The target is a DinB-like domain-containing protein from the Terrabacteria group.

Target sequence: MLIQELRLIYLREIATLERELALYPDDQSVWTVLPGLPNAGGTLFLHLAGSLQHFFGAVLGKTGYVRNRAAEFSTRDLPRADIQEQLSQARQAVNAAFANIRDVDLEEPFPVVFADEPFSNRLTLLQFSSHLAYHLGQIDFHRRAVTQQHTSANAIDPAGLQEG

Starting nanobody, numbered sequentially along the chain: QVQLQESGGGLVQPGGSLRLSCAASGYTDDNYFDNWVRQAPGEGREWVSGIIVRTGKTYYADSVKGRFTIARDNVKNTLYLLMDSLKSDDTAVYYCARYPVIDEGTNGGRYWGQGTQVTVSS

Structure prediction before any mutation:
């Protein structure tokens, strides 16, 4: 069923984010600003964690999470342990939301409207998966550039879809 | 804070008609998608219809297209659902729900009413 397949993709990407975070050698490297890039990896981690907690936690799961999107982009120098905690909270929000979404709900409008047109839950979940993968790719480039290492985080690994 | 109050439910025979109302108070912003959602006994919720407050554009679930009409009185800040050709499958508690339209920076949650019972029985 599509809901279960999407859940596997989201959980794989969150696990990959956690591996990427662990591949930085220290807390400060996560925040290194590179020429030509508006955001260091730390910002992208916080943005993804905030987005996931908001849309899967607060919106879909009614968790009471209160997003501060501006803080996602202005916070600096947060330790990796605190970033990891945000990713763990995002994982929990994603799991809880997917436990409650039914396949019959996929054609209903997502309960937030983004562009003056309501999108279905189906389209919105597909869009968020692309958003997650996009920023994961930016983090991978940032991490490799900062560390000068070619180490793979096994991003987009199909084997990660077998963990159900 | 937004408060939503439904009214107009009741008992009606198949083929009959009802008009539901949802009065909104406490909030004057028009960046919302106003909706009717229903829940039949023992079932999950089902989205019925929605209207974009700013543009007036309307949307319907396939199960109600041609039979239900959503409308809004922006002066009275009141949402309506005109239900015609009612069937036993339309029996449910009907809720109005207000979803935010995010243009930039609006991250608010949803608002829900208390619900009004509609029963279609011969």
């Amino acid at each position: 069923m599509l809901i279960q397949e999407l859940r596997l993709i989201y959980l794989r990407e969150i696990a990959t984010l956690e591996r990427e975070l662990a591949l930085y050698p220290d807390d400060q490297s996560v925040w290194t600003v590179l020429p030509g890039l508006p955001n260091a990896g730390g910002t992208l981690f916080l943005h993804l964690a905030g987005s996931l907690q908001h849309f899967f936690g607060a919106v879909l799961g009614k968790t009471g999470y209160v997003r501060n999107r501006a803080a996602e982009f202005s916070t600096r120098d947060l330790p990796r342990a605190d970033i990891q905690e945000q990713l763990s909270q995002a994982r929990q929000a994603v799991n809880a939301a997917f436990a409650n979404i039914r396949d019959v709900d996929l054609e209903e409008p997502f309960p937030v409207v983004f562009a003056d047109e309501p999108f279905s839950n189906r389209l919105t979940l597909l869009q968020f998966s692309s958003h997650l993968a996009y920023h994961l790719g930016q983090i991978d480039f940032h991490r490799r550039a900062v560390t000068q290492q070619h180490t793979s985080a096994n991003a987009i690994d199909p084997a990660g879809l077998q963990e159900g | 804070q937004v408060q939503l109050q439904e009214s107009g439910g009741g008992l009606v025979q198949p083929g009959g008609s009802l008009r539901l109302s949802c009065a909104a108070s406490g909030y004057t912003d028009d960046n919302y998608f106003d909706n009717w959602v229903r829940q039949a006994p023992g079932e999950g919720r089902e989205w019925v219809s929605g209207i974009i407050v700013r543009t007036g554009k309307t949307y319907y679930a396939d199960s109600v297209k041609g039979r239900f009409t959503i409308a809004r009185d922006n002066v009275k800040n009141t949402l309506y659902l005109l239900m015609d050709s009612l069937k036993s499958d339309d029996t449910a508690v009907y809720y109005c729900a207000r979803y935010p339209v995010i243009d930039e920076g609006t991250n608010g949650g949803r608002y829900w009413g208390q619900g009004t019972q509609v029963t279609v029985s011969s």

Every structure and outcome here is a computed prediction, and none has been measured in a laboratory.

How does a design carrying p.Val101Lys, in CDR3, bind compared with the starting nanobody, our template? About as well, by prediction. Val101 rests against the target's Val113, whereas lysine only grazes that residue and nearby Val112 and Asp116. The binder's Ile102 gains packing against target Phe55 and Phe114, which may compensate. The template keeps valine.

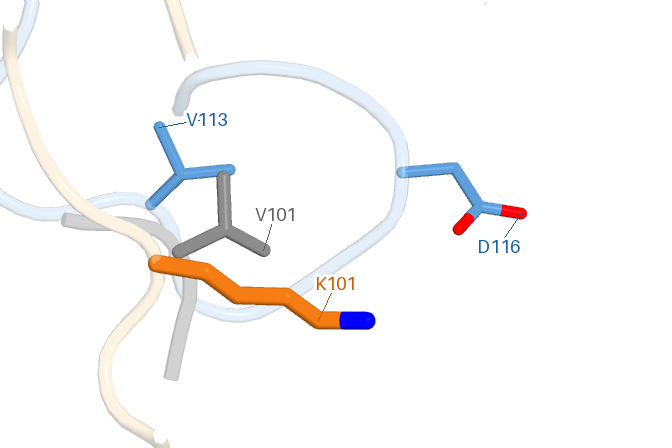
The p.Val101Lys site, with the old side chain gray, the new one orange, and target Val113 and Asp116 blue. Dashes in these pictures mark polar contacts in a single prediction; only those that persist from model to model count as bonds in the text.

Would p.Tyr99Leu, also in CDR3, be a gain or a loss for binding? A large predicted loss. Tyr99 lies against the target's Pro111, and aromatic rings often stack well on proline. Leucine may be unable to replace that flat surface, although this design yields no reliable complex to inspect. Tyrosine stays.

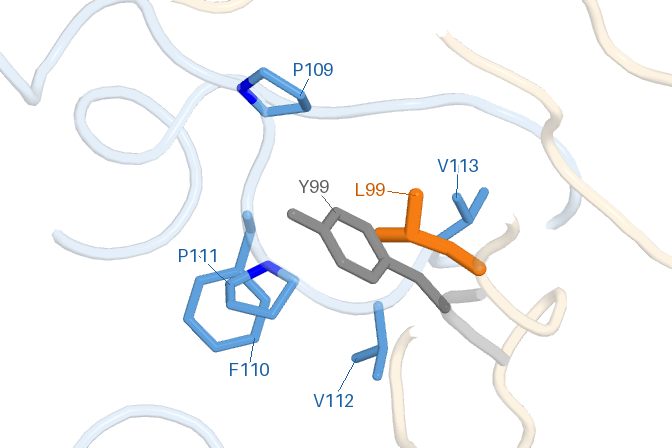
Mutation p.Tyr99Leu beside target residues Pro109 through Val113.

Does p.Tyr59Phe, in CDR2, enhance affinity over the template? No, predicted affinity is greatly diminished. Tyr59 hydrogen-bonds to the target's Glu117 and leans on its Pro118. Phenylalanine lacks the hydroxyl for that bond, a plausible cause, but the design cannot be placed on the target with any certainty. The mutation is dropped.

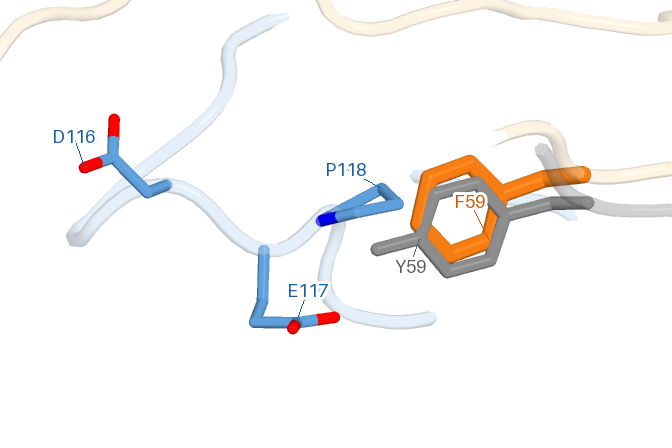
Mutation p.Tyr59Phe with target Asp116, Glu117 and Pro118.

Tighter or looser binding after p.Arg110Pro in CDR3? Tighter, the prediction says. Proline gives up arginine's hydrogen bond to the backbone of target Val59 but still packs against Val59 and Pro111. Its compact ring may suit this nonpolar patch and steady the loop. Elsewhere, binder Arg54 loses its salt bridge to target Asp116, and binder Arg45 approaches the similarly charged target Lys62, costs that are apparently outweighed. This design becomes the template.

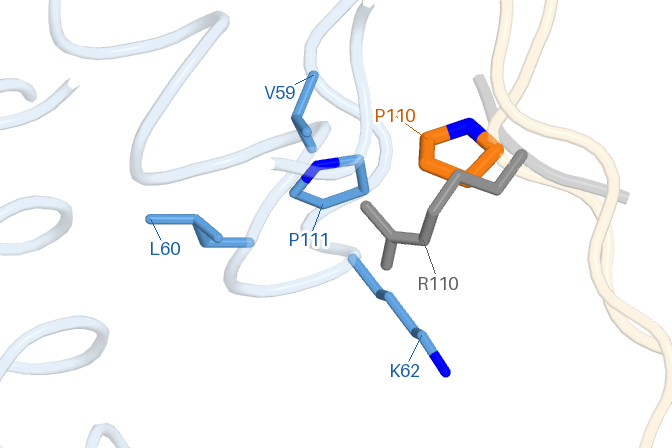
Mutation p.Arg110Pro among target Val59, Leu60, Lys62 and Pro111.

In what direction, if any, would p.Phe33Trp in CDR1 move binding? Sharply downward, as computed. Phe33 nestles against the target's Pro109, Val113 and Pro118. With tryptophan, no trustworthy arrangement emerges, so we can only infer that the double ring is too bulky there. Phenylalanine remains.

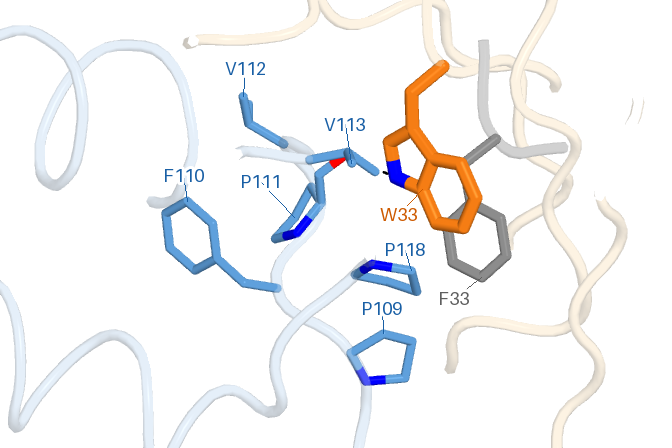
Mutation p.Phe33Trp with target residues including Pro109, Val113 and Pro118.

How does p.Tyr59Phe fare on the template that now carries Pro110? It is predicted to bind more weakly. This time the contacts can be read: the ring packs against target Glu117 and Pro118, but the hydrogen bond to Glu117 is gone. That suggests the hydroxyl is useful beside this acidic residue, and Tyr59 is retained.

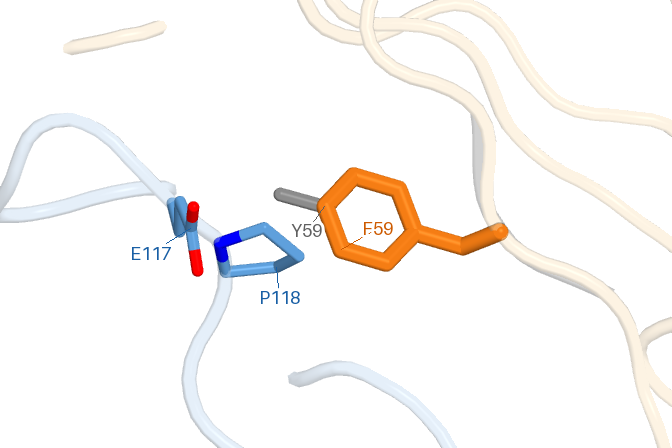
Mutation p.Tyr59Phe next to target Glu117 and Pro118.

Is p.Gly109Val, in CDR3, a gain or a loss? A large gain in predicted binding. Glycine has no lasting contact with the target, while valine reaches Ala58 on a target helix, and the binder's Gly108 adds a backbone hydrogen bond to target His54. Valine probably covers unused nonpolar surface and may also restrict a flexible loop. It joins Pro110 in the template.

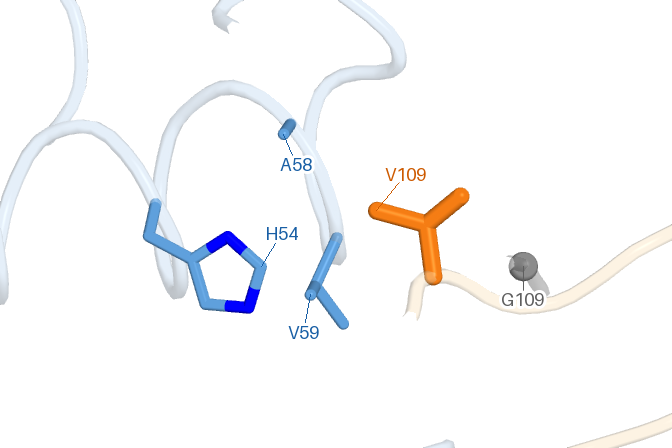
Mutation p.Gly109Val with target His54, Ala58 and Val59.

Does the CDR3 mutation p.Ile102Tyr enhance affinity? Yes, modelled affinity rises. Isoleucine packs against target Val112 and forms a backbone-to-backbone hydrogen bond with target Val113. Tyrosine keeps both, adds packing with the target's Phe55 and Phe114, and hydrogen-bonds to its Arg67. A ring with a polar tip seems well matched to this aromatic patch with a charged rim.

Nearby, binder Glu104 gains packing and a salt bridge with target Arg69. Binder Asn107 settles against target His54, which loses its bond to binder Gly108. Tyr102 is carried forward.

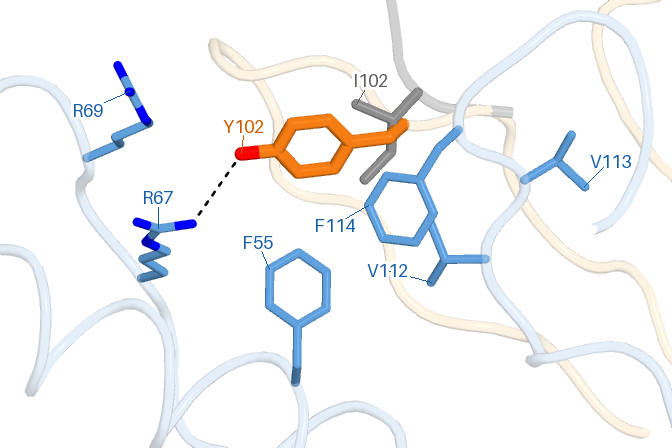
Mutation p.Ile102Tyr among target residues including Phe55, Arg67, Val112 and Phe114.

Tighter or looser after p.Asn107Ser, further along CDR3? Neither, really, in the prediction. Serine preserves the packing against target His54 and Arg67 but loses asparagine's hydrogen bond to Arg67. The backbone bond from binder Gly108 to target His54 returns, perhaps evening the exchange. The template keeps asparagine.

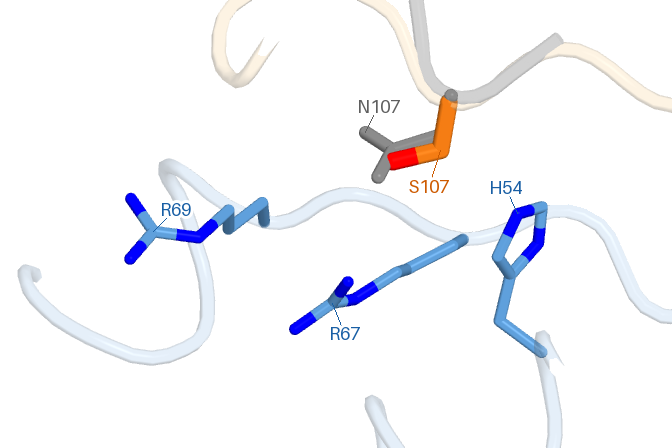
Mutation p.Asn107Ser near target His54, Arg67 and Arg69.

Which way, if any, would p.Glu104Trp in CDR3 move binding? Downward, by prediction. Both side chains lie against the target's Arg69, but only glutamate forms a salt bridge with it. A broad aromatic face is apparently a poor substitute for that charge pairing, so Glu104 stays.

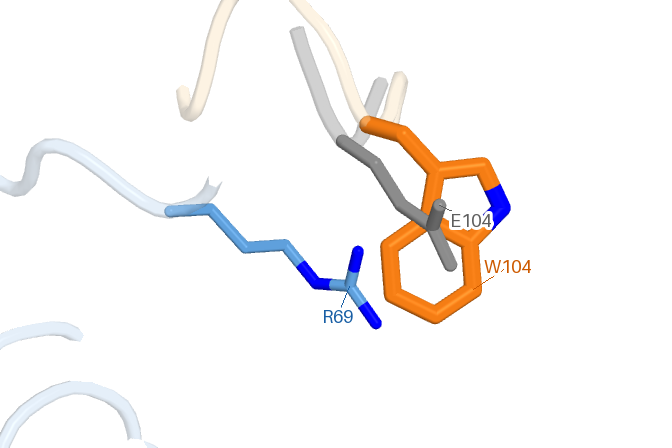
Mutation p.Glu104Trp beside target Arg69.

How does a design with p.Ile52Leu, in CDR2, compare with the template? It is expected to bind about equally well. Isoleucine only brushes target Asp116 and Pro118 in this template, while leucine makes fuller contact with Pro118. That added packing brings no evident benefit, and isoleucine remains.

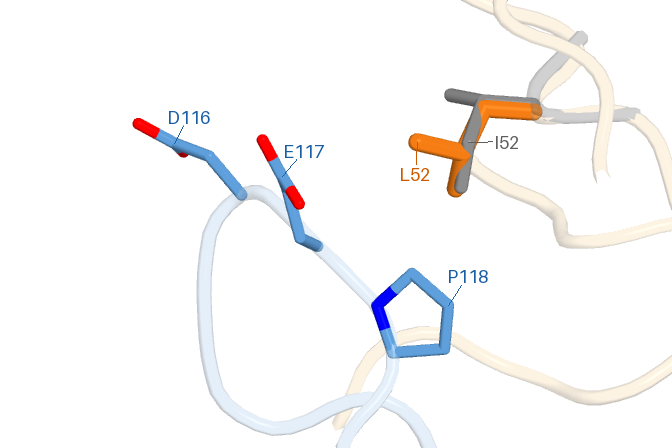
Mutation p.Ile52Leu with target Asp116, Glu117 and Pro118.

Would p.Pro110Met, back in CDR3, bring a gain or a loss? A heavy computed loss. Proline touches both Val59 and Pro111 of the target, whereas methionine holds only Pro111. The binder's Tyr99 and Pro100 also lose their packing against target Phe110 and Val112, respectively, although binder Arg45 no longer sits near target Lys62. Proline may therefore help shape the wider loop, and it is kept.

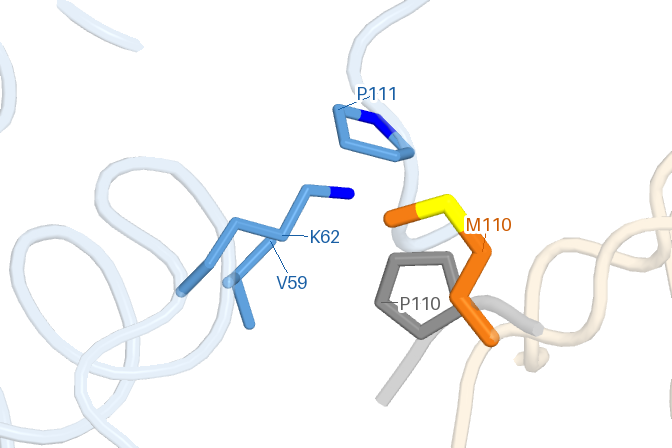
Mutation p.Pro110Met with target Val59, Lys62 and Pro111.

Does p.Glu104Asp improve on the template's affinity? No, predicted affinity falls steeply. Aspartate keeps the charge that glutamate offers target Arg69 but is one carbon shorter. Together with the tryptophan result, this suggests that both charge and reach matter, though no dependable structure is available to confirm it. Glutamate is retained.

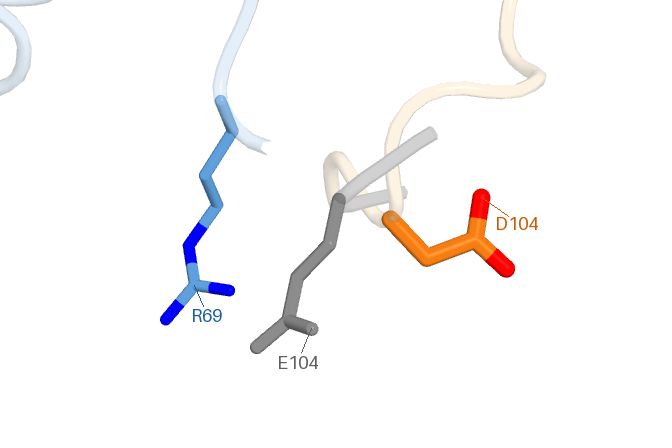
Mutation p.Glu104Asp, laid onto the template's pose, with target Arg69.

Tighter or looser with p.Gly108Gln in CDR3? Neither, as modelled. Glycine only skims the target's His54, Val59 and Val112, and glutamine makes similarly faint contact with His54 and Val112. The added side chain seems to find little to hold, and the template is unchanged.

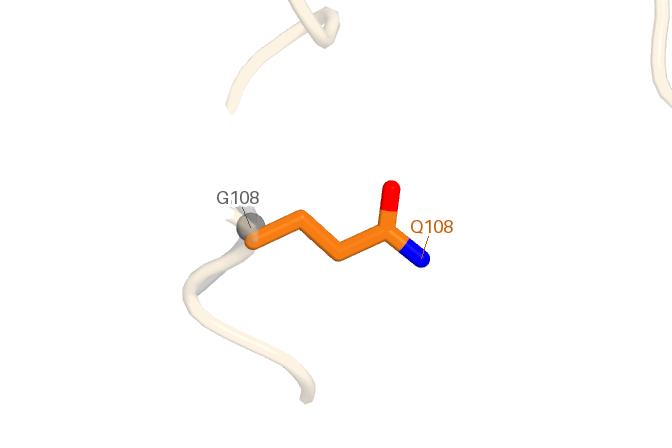
Mutation p.Gly108Gln, with no target residue close enough to be drawn.

In what direction, if any, does p.Val101Ile shift binding? Predicted binding stays about where it is. Both side chains rest on target Val113, and the extra carbon finds no new partner. Like the earlier lysine, isoleucine points to a tolerant position. Valine stays.

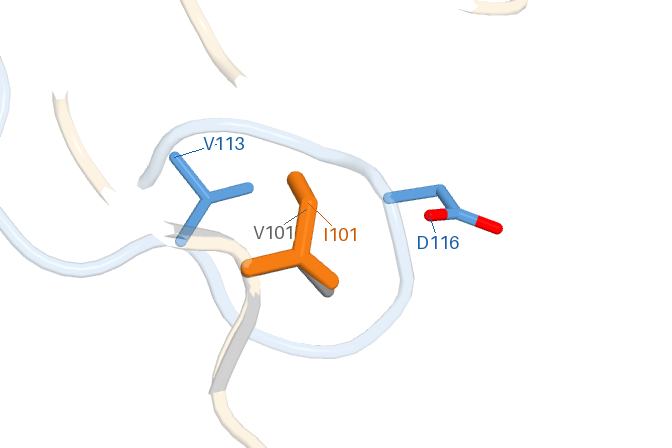
Mutation p.Val101Ile near target Val113 and Asp116.

How does p.Pro100Leu, next door in CDR3, bind relative to the template? Far more weakly, according to the prediction. The backbone hydrogen bond with target Val113 survives, but packing against target Val112 disappears. Binder Tyr102 and Asn107 also lose their hydrogen bonds to target Arg67, with Asn107 bonding to its backbone instead. Proline's rigidity probably helps align these neighbours, and the mutation is set aside.

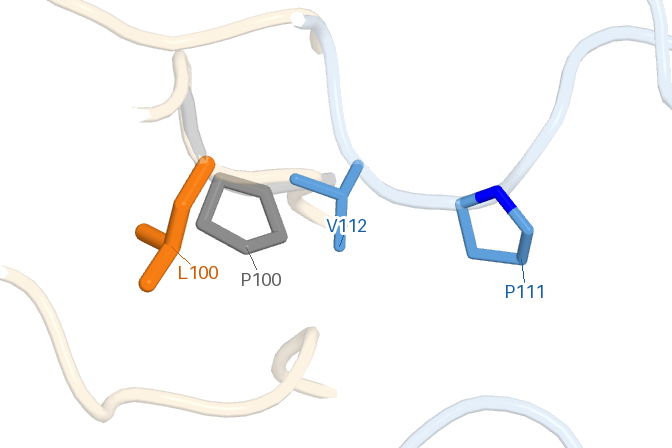
Mutation p.Pro100Leu beside target Pro111 and Val112.

Would p.Phe33Tyr, in CDR1, count as a gain or a loss? A loss in predicted binding. Tyrosine meets the same target residues as phenylalanine, Pro109, Val113 and Pro118, so the contacts do not explain the result. An extra hydroxyl may be unwelcome in a snug, nonpolar site. Phe33 stays.

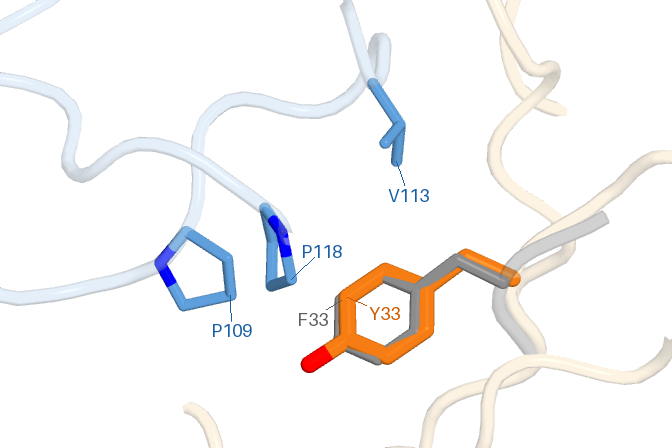
Mutation p.Phe33Tyr among target Pro109, Val113 and Pro118.

The best design overall combines p.Ile102Tyr, p.Gly109Val and p.Arg110Pro. Its interface is confidently modelled, and it is predicted to bind far better than the starting nanobody.

Final sequence: QVQLQESGGGLVQPGGSLRLSCAASGYTDDNYFDNWVRQAPGEGREWVSGIIVRTGKTYYADSVKGRFTIARDNVKNTLYLLMDSLKSDDTAVYYCARYPVYDEGTNGVPYWGQGTQVTVSS

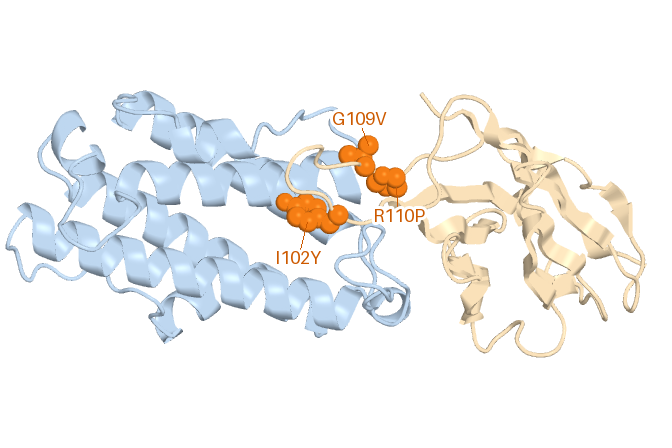
The whole final complex, with the target pale blue, the binder pale orange, and side chains that differ from the start as orange spheres.

What, then, does this target want from a binder? The predictions favor close-fitting rings along the target loop from Pro109 to Pro118, supplied by the binder's Phe33, Tyr59, Tyr99, Pro100 and Tyr102. Pro100 and Tyr102 also pair their backbones with target Val113, and Tyr102 reaches target Phe55 and Arg67. At the target's helical Ala58 and Val59, the predictions favor compact nonpolar side chains, binder Val109 and Pro110. Opposite target Arg69, they favor the charge and length of binder Glu104.

Binder positions 52, 101, 107 and 108 tolerate the substitutions tried without benefiting from them. The changes to avoid, by prediction, are enlarging the binder's Phe33, removing the hydroxyl of Tyr59, replacing the rings at 99, 100 or 110 with flexible chains, and shortening or neutralizing the acid at 104.